Mutating a nanobody against ribosomal protein uL24

The target is the bacterial large ribosomal subunit protein uL24.

Target sequence: MRIKKGDTVLVIAGKNKGTKGDVLVAFPKDGKVLVSGVNVVTKHVKKTAEAAGQKIQKELPIDVSNVMLLDGEGKVSRVKYSENEKGKKVRVFTTTQKEVVENFKKA

Starting nanobody, numbered sequentially along the chain: EVQLQASGGGFVQPGGSLRLSCAASGATSSLYAMGWFRQAPGKEREFVSAITAGRIEQHYYADSVKGRFTISRDNSKNTVYLQMNSLRAEDTATYYCAWGYYPYDRDDYDYWGQGTQVTVSS

Folding the sequences together gives this model.
């Protein structure tokens, strides 16, 4: 599966078409992804000794075929595999020819 | 290690406003979610609001605060804000900021601030 945690995607099909989000979890064996702001439902969190029971909003997984990657310039892109300077296999945006990097890390 | 400093609490009359701040220091680069929880006297801690650090910013609110509270962030200062408007007596609590990996419930947050007191009373 080419889509990984930390990628930014556009939903291209289904009820959430047109929504952008970050991939929170990837499920390669199931071909599914959990995308922030996409397929949101209400979940009841059980009361514990330290926390109140509460209704919260939570995303459910969607089929990976319903999304495409957004490149560093915000355009829809596919990816290809290439080698970086260290000989490591990496994903590269076909639009920008730049390596896909994790979006959750900060300099 | 991440350290969090919450501030901005105080005493306010019903209908008033306060702005809370949560400044983070340390290794925050892998943390995706920043949130606010609150705990009133004699009650358990509850989720208030969360914001994500990813490229597509998402906002989450408890039903009890939707339309009255607004969460925001300033990445250049590693700081998250909670603007609290139209405050009510039931908003009285110690407010805790937290940083973690997912924006859902307490167990998703690994780092917690010391809290700041908000008191709403006529």
């Amino acid at each position: 599966m080419r889509i990984k945690k930390g990628d930014t995607v556009l939903v291209i099909a289904g009820k959430n078409k047109g929504t952008k989000g970050d991939v929170l979890v990837a499920f390669p064996k199931d071909g599914k992804v959990l995308v922030s702001g996409v397929n949101v439902v209400t979940k009841h969190v059980k009361k514990t000794a330290e926390a109140a029971g509460q209704k919260i909003q939570k995303e459910l997984p969607i089929d990976v075929s319903n999304v495409m990657l957004l490149d560093g310039e915000g355009k829809v892109s596919r990816v290809k595999y290439s080698e970086n300077e260290k000989g490591k296999k990496v994903r590269v945006f076909t639009t920008t020819q730049k390596e896909v990097v994790e979006n959750f890390k900060k300099a | 290690e991440v350290q969090l400093q919450a501030s901005g609490g105080g005493f306010v009359q019903p209908g008033g406003s306060l702005r809370l701040s949560c400044a983070a220091s340390g290794a925050t680069s892998s943390l995706y979610a920043m949130g606010w929880f609150r705990q009133a006297p004699g009650k358990e801690r509850e989720f208030v609001s969360a914001i994500t650090a990813g490229r597509i910013e998402q906002h989450y609110y408890a039903d009890s605060v939707k339309g009255r509270f607004t969460i925001s962030r300033d990445n250049s200062k590693n700081t998250v804000y909670l603007q609290m408007n139209s405050l009510r007596a039931e908003d009285t609590a110690t407010y805790y900021c937290a940083w973690g990996y997912y924006p859902y419930d307490r167990d998703d947050y690994d780092y917690w601030g010391q809290g700041t007191q908000v008191t709403v009373s006529s």

Every structure and binding outcome here is predicted from a computed model of the interface, and none is measured.

What does Q58T+Y101E do to the starting nanobody? Predicted affinity increases, and this mutant becomes the reference, the design on which further mutations are made. In CDR2, Q58 lies against target S36 and G37, whereas T58 hydrogen-bonds to S36. In CDR3, Y101 has no steady partner, but E101 forms a salt bridge with target K5. Either new polar interaction could explain the gain.

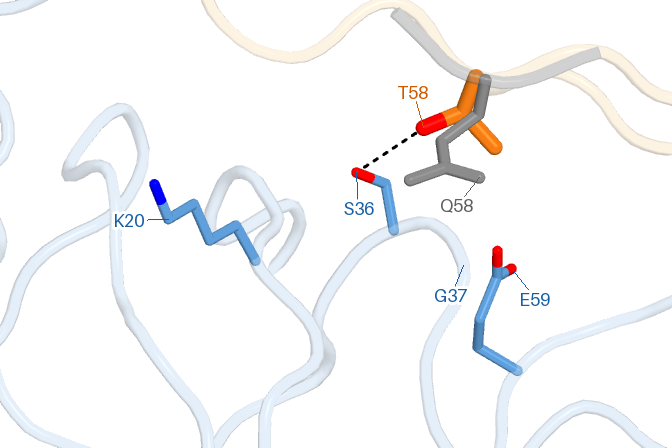
Q58T is shown with the old side chain gray, the new one orange, and target K20, S36, G37 and E59 blue. Throughout, dashed lines are the polar contacts of just the one model drawn; the text counts only contacts that most of the models share.

How does A53S+R106I+D107E fare? It is predicted to be helpful and is carried forward. CDR3 position 106 trades a hydrogen bond to the backbone of target E50 for contact with target A51, a plausible nonpolar partner for isoleucine. Binder positions 53 and 107 make no lasting contact before or after, though their contribution cannot be excluded.

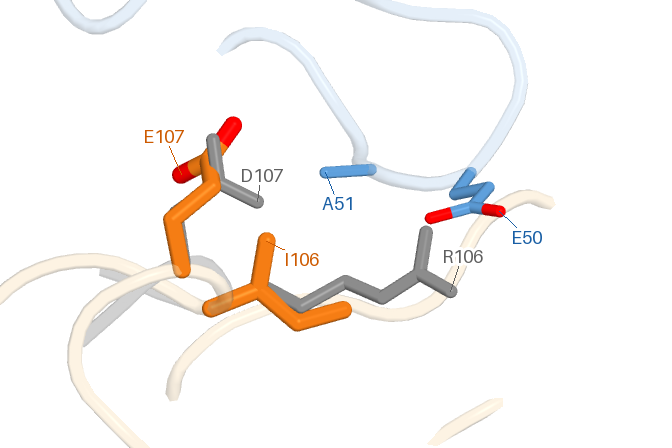
R106I and D107E are shown with target E50 and A51.

What follows from S29D+D105G? The predicted effect is positive, giving a new reference. In CDR1, S29 grazes target F104 and K105, and D29 also brushes K106. In CDR3, D105 rests against target V45, while G105 only skims target I56. An acid may suit the nearby lysines, but these faint contacts do not clearly explain the gain.

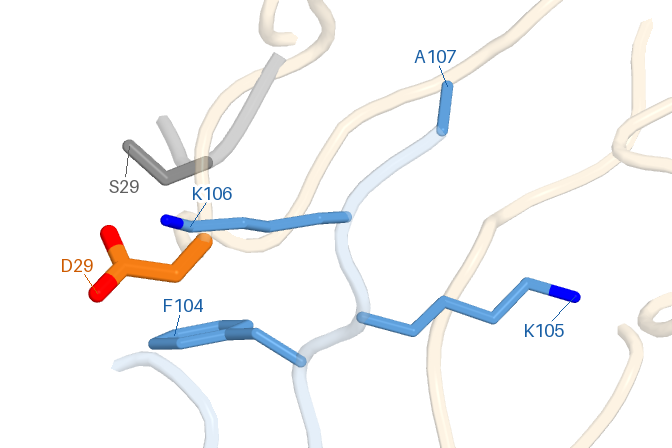
S29D is shown with target F104, K105, K106 and A107.

What happens with I56T+Y104L? Predicted affinity decreases sharply, and the reference stays. Binder I56 sits against target T8, K20, G21 and D22, while binder Y104 leans on target K58 and hydrogen-bonds to E59. Threonine offers less nonpolar surface and leucine lacks a hydroxyl, so both sites may suffer. The mutant cannot be placed reliably, leaving its contacts unknown.

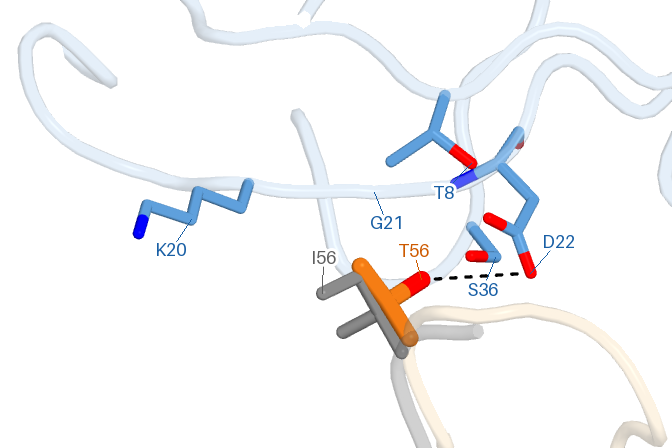
I56T is shown with target T8, K20, G21 and D22.

What does Y102W do in CDR3? It is predicted to be harmful and is dropped. Tyrosine covers target L24 and V25, whereas tryptophan meets L24 and K5. Framework R45 also loses its backbone hydrogen bond with target E50. The larger ring may fit this nonpolar patch less well.

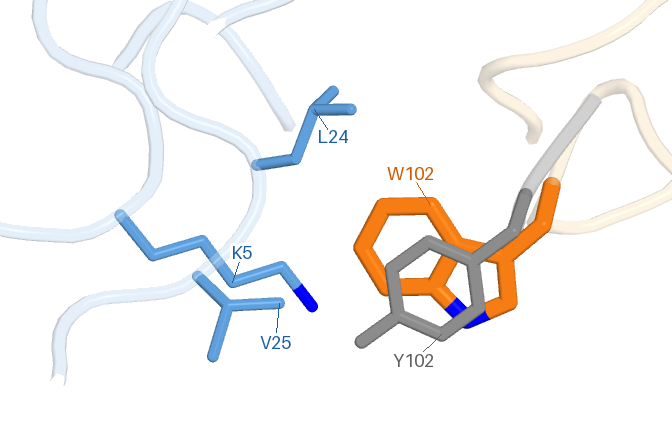
Y102W is shown with target K5, L24 and V25.

How about D29Y+L31H+Y102M? The combination is predicted to be harmless but no better, so the reference stands. Binder Y29 settles against target K105, and binder position 31 moves from target L24 and F104 to G6 and N103. Binder M102 retains target L24 and V25 and adds L34, suggesting that a flexible nonpolar chain can serve there, although gains and losses may cancel.

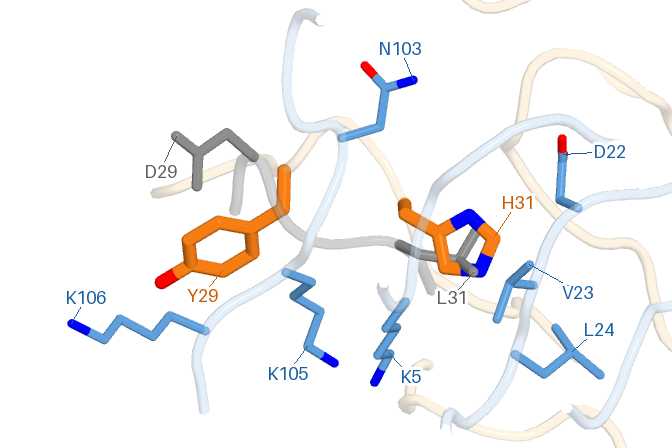
L31H and D29Y are shown with target residues including L24, N103 and K105.

Where does Y32E+H59T lead? Predicted affinity is about unchanged, and neither mutation is kept. In CDR1, Y32 only brushes target A107, while E32 contacts target F104 and forms a salt bridge with K5. Binder position 59 loses its faint contact with target Q57. The new charge pair may add little because binder E101 already engages that lysine.

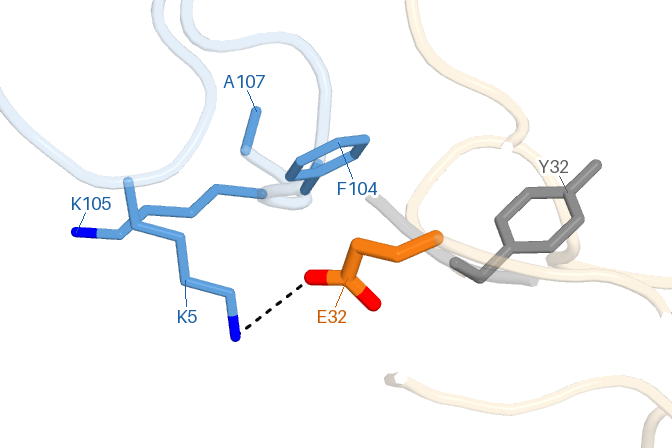
Y32E is shown with target K5, F104, K105 and A107.

What comes of R55Q+I56S in CDR2? The predicted effect is negative, so the pair is discarded. Both positions keep their backbone hydrogen bonds to target D22. However, glutamine loses arginine's contacts with target T8, G72 and N103 and its bond to the D71 backbone. Serine adds a bond to target D22 but leaves T8 and K20. The shorter side chains probably cover too little surface.

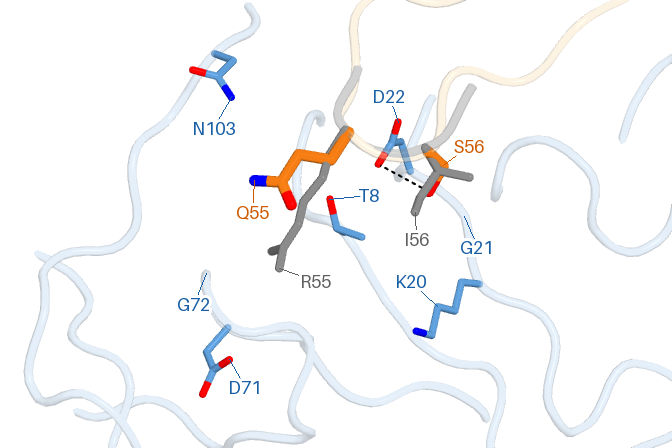
R55Q and I56S are shown with target residues including T8, D22, D71 and G72.

How does P103Y affect the design? Predicted affinity decreases, and proline stays. This CDR3 proline hardly reaches target L24, while tyrosine lies against it and hydrogen-bonds to target E59. Other contacts appear too, but binder T58 loses target S36, and binder E44 loses target E50. Replacing a rigid proline with a bulky residue may shift the interface at a net cost.

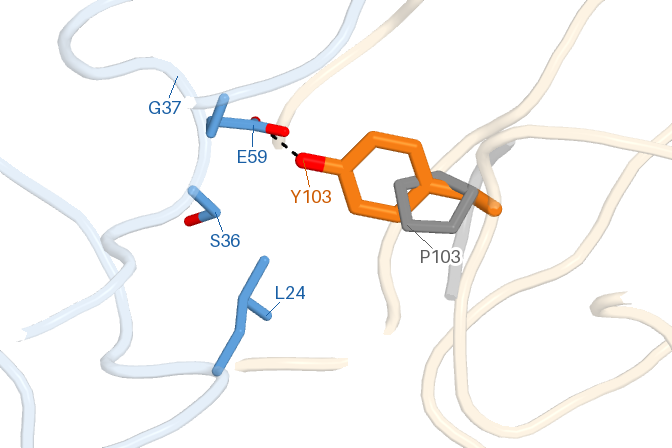
P103Y is shown with target L24, S36, G37 and E59.

What about Y32P in CDR1? It is predicted to be helpful and joins the reference. Tyrosine's glancing contact with target A107 gives way to proline resting against target F104. Binder R55 gains a backbone hydrogen bond to target N103, and binder Y104 bonds to the backbone of target E59. Proline suits aromatic surfaces and may also steady the loop.

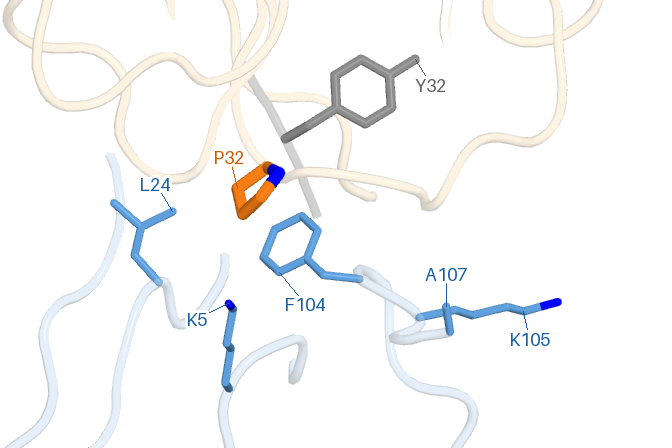
Y32P is shown with target residues including F104 and A107.

What is the effect of T58R+E101Y? Predicted affinity decreases greatly, and the reference is retained. Binder R58 still touches target S36 and reaches G37, but hydrogen-bonds to the K20 backbone instead of S36. Binder Y101 touches target K5 without the salt bridge, and binder R55 loses its bond to target N103. Either mutation could be costly.

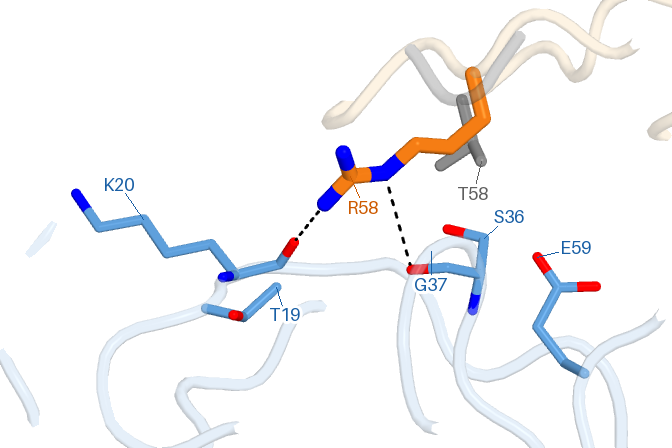
T58R, from the paired mutant, is shown with target K20, S36 and G37.

And T58R alone? It is predicted to be harmful, though less so than the pair, and is not kept. The same bonds to target S36 and N103 disappear, suggesting that a long side chain fits poorly here. The pair's larger loss points to an added cost from E101Y, probably through the missing salt bridge to target K5.

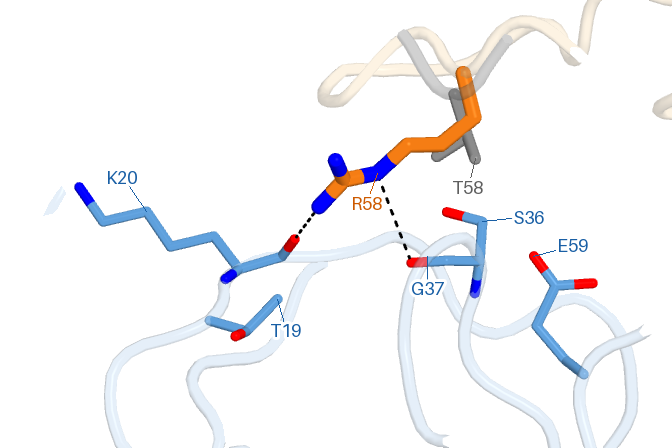
T58R is shown with target T19, K20, S36, G37 and E59.

How does I56N compare with the reference? Its predicted effect is negative, so isoleucine remains. Asparagine keeps the backbone bond to target D22 and adds a side-chain bond, but loses target T8. Nonpolar coverage here seems worth more than extra hydrogen bonding, consistent with the serine and threonine mutants.

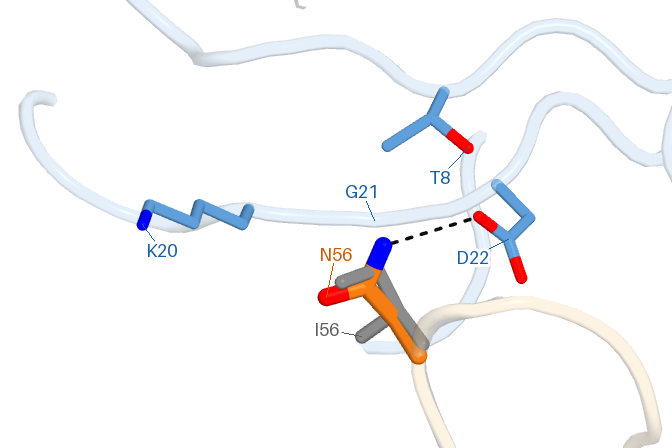
I56N is shown with target T8, K20, G21 and D22.

What does D29T+I56N+T58A bring? It is predicted to be very harmful and is set aside. Binder N56 again loses target T8, and binder A58 touches target S36 but lacks a hydroxyl to bond with it. Binder position 29 exchanges contact with target A107 for a bond to the K105 backbone. The missing hydroxyl may explain the drop beyond I56N alone, though D29T could contribute.

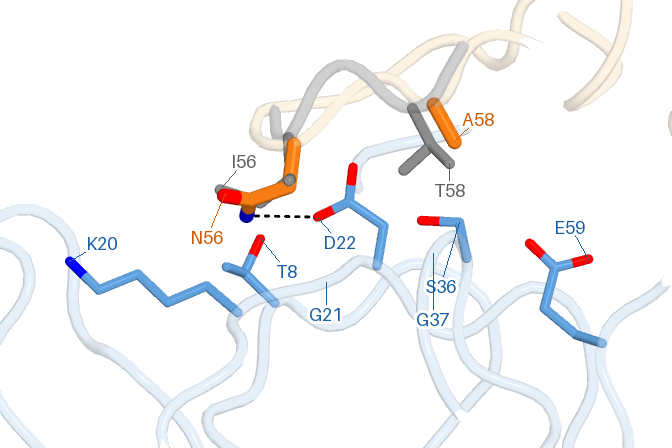
I56N and T58A are shown with target residues including T8, D22 and S36.

What happens with S53K+R55K? Predicted affinity decreases, leaving the reference in place. Binder S53 grazes target F104, while K53 finds no stable partner. Binder K55 keeps only the backbone bond to target D22, losing T8, L70, D71, G72 and N103, and new CDR1 contacts do not compensate. Lysine preserves the charge, so arginine's broad, hydrogen-bonding tip is probably what matters.

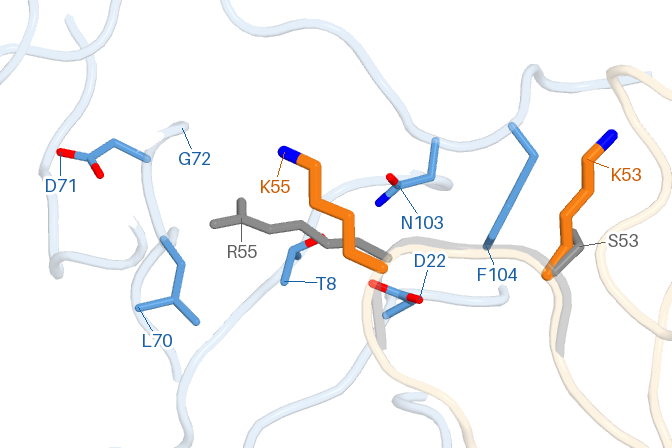
R55K and S53K are shown with target residues including D22, L70, D71 and F104.

Does L31I change anything? The predicted effect is neutral, and leucine stays. In the current reference this CDR1 residue has no persistent target contact, and neither does isoleucine, which likely explains the tolerance.

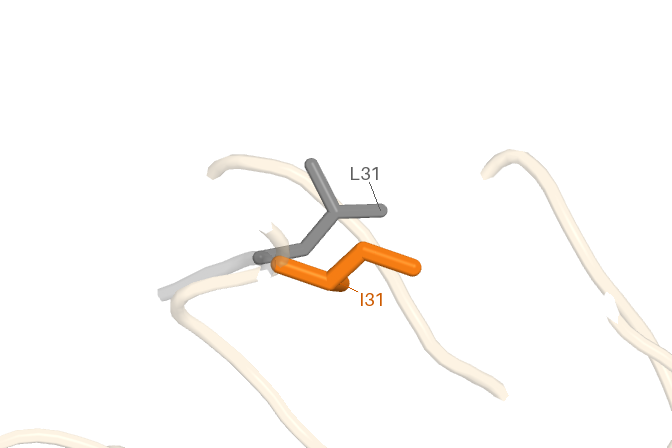
L31I is shown with no target residue near enough to draw.

How does L31R+Y104F fare? The predicted effect is strongly negative, and neither mutation is adopted. Binder R31 merely skims target F104 and K106. Binder F104 still leans on target K58 but loses the hydrogen bonds to target E59 and its backbone. The missing tyrosine hydroxyl is the likelier cause, in line with the mutant containing Y104L, though neither isolates this position.

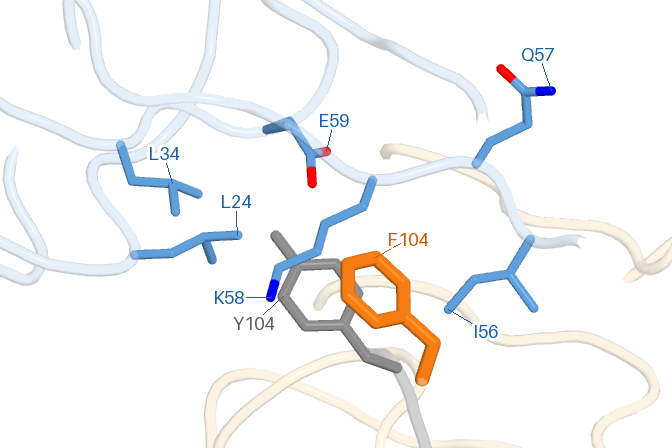
Y104F is shown with target residues including K58 and E59.

Which design is best overall? It carries S29D+Y32P+A53S+Q58T+Y101E+D105G+R106I+D107E. Its predicted binding is far better than the starting nanobody's, and its interface is modelled with confidence.

Final sequence: EVQLQASGGGFVQPGGSLRLSCAASGATDSLPAMGWFRQAPGKEREFVSAITSGRIETHYYADSVKGRFTISRDNSKNTVYLQMNSLRAEDTATYYCAWGEYPYGIEDYDYWGQGTQVTVSS

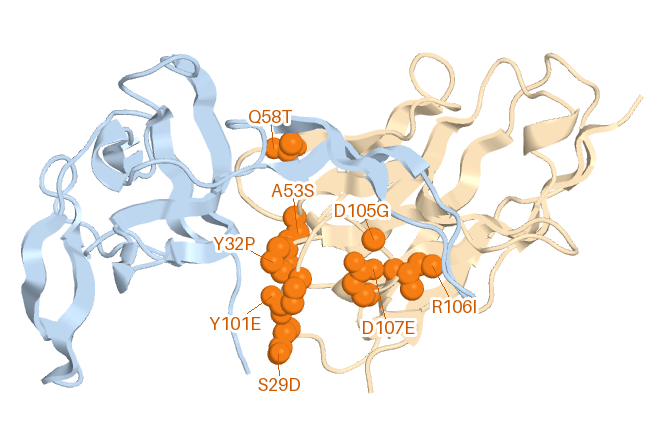
The whole final complex is shown with the target pale blue, the binder pale orange, and side chains that differ from the start as orange spheres.

What does this target want from a binder? In CDR2, the predictions favor arginine at 55 bonding to the backbone of target L70 and D71, nonpolar isoleucine at 56 beside target T8, and a small hydroxyl-bearing residue at 58 for target S36. In CDR3, they favor an acid at 101 for target K5, tyrosine or possibly methionine at 102 over target V25 and L34, proline at 103, and tyrosine at 104 for target E59. In CDR1, proline at 32 suits target F104. Framework E44, R45, F47, Y60 and D63 also contact the target but are untested.

The predictions argue against shorter side chains at binder position 55, polar ones at 56, added bulk at 58, 102 or 103, and removing the charge at 101 or the hydroxyl at 104. They give little reward to new hydrogen bonds that displace existing contacts.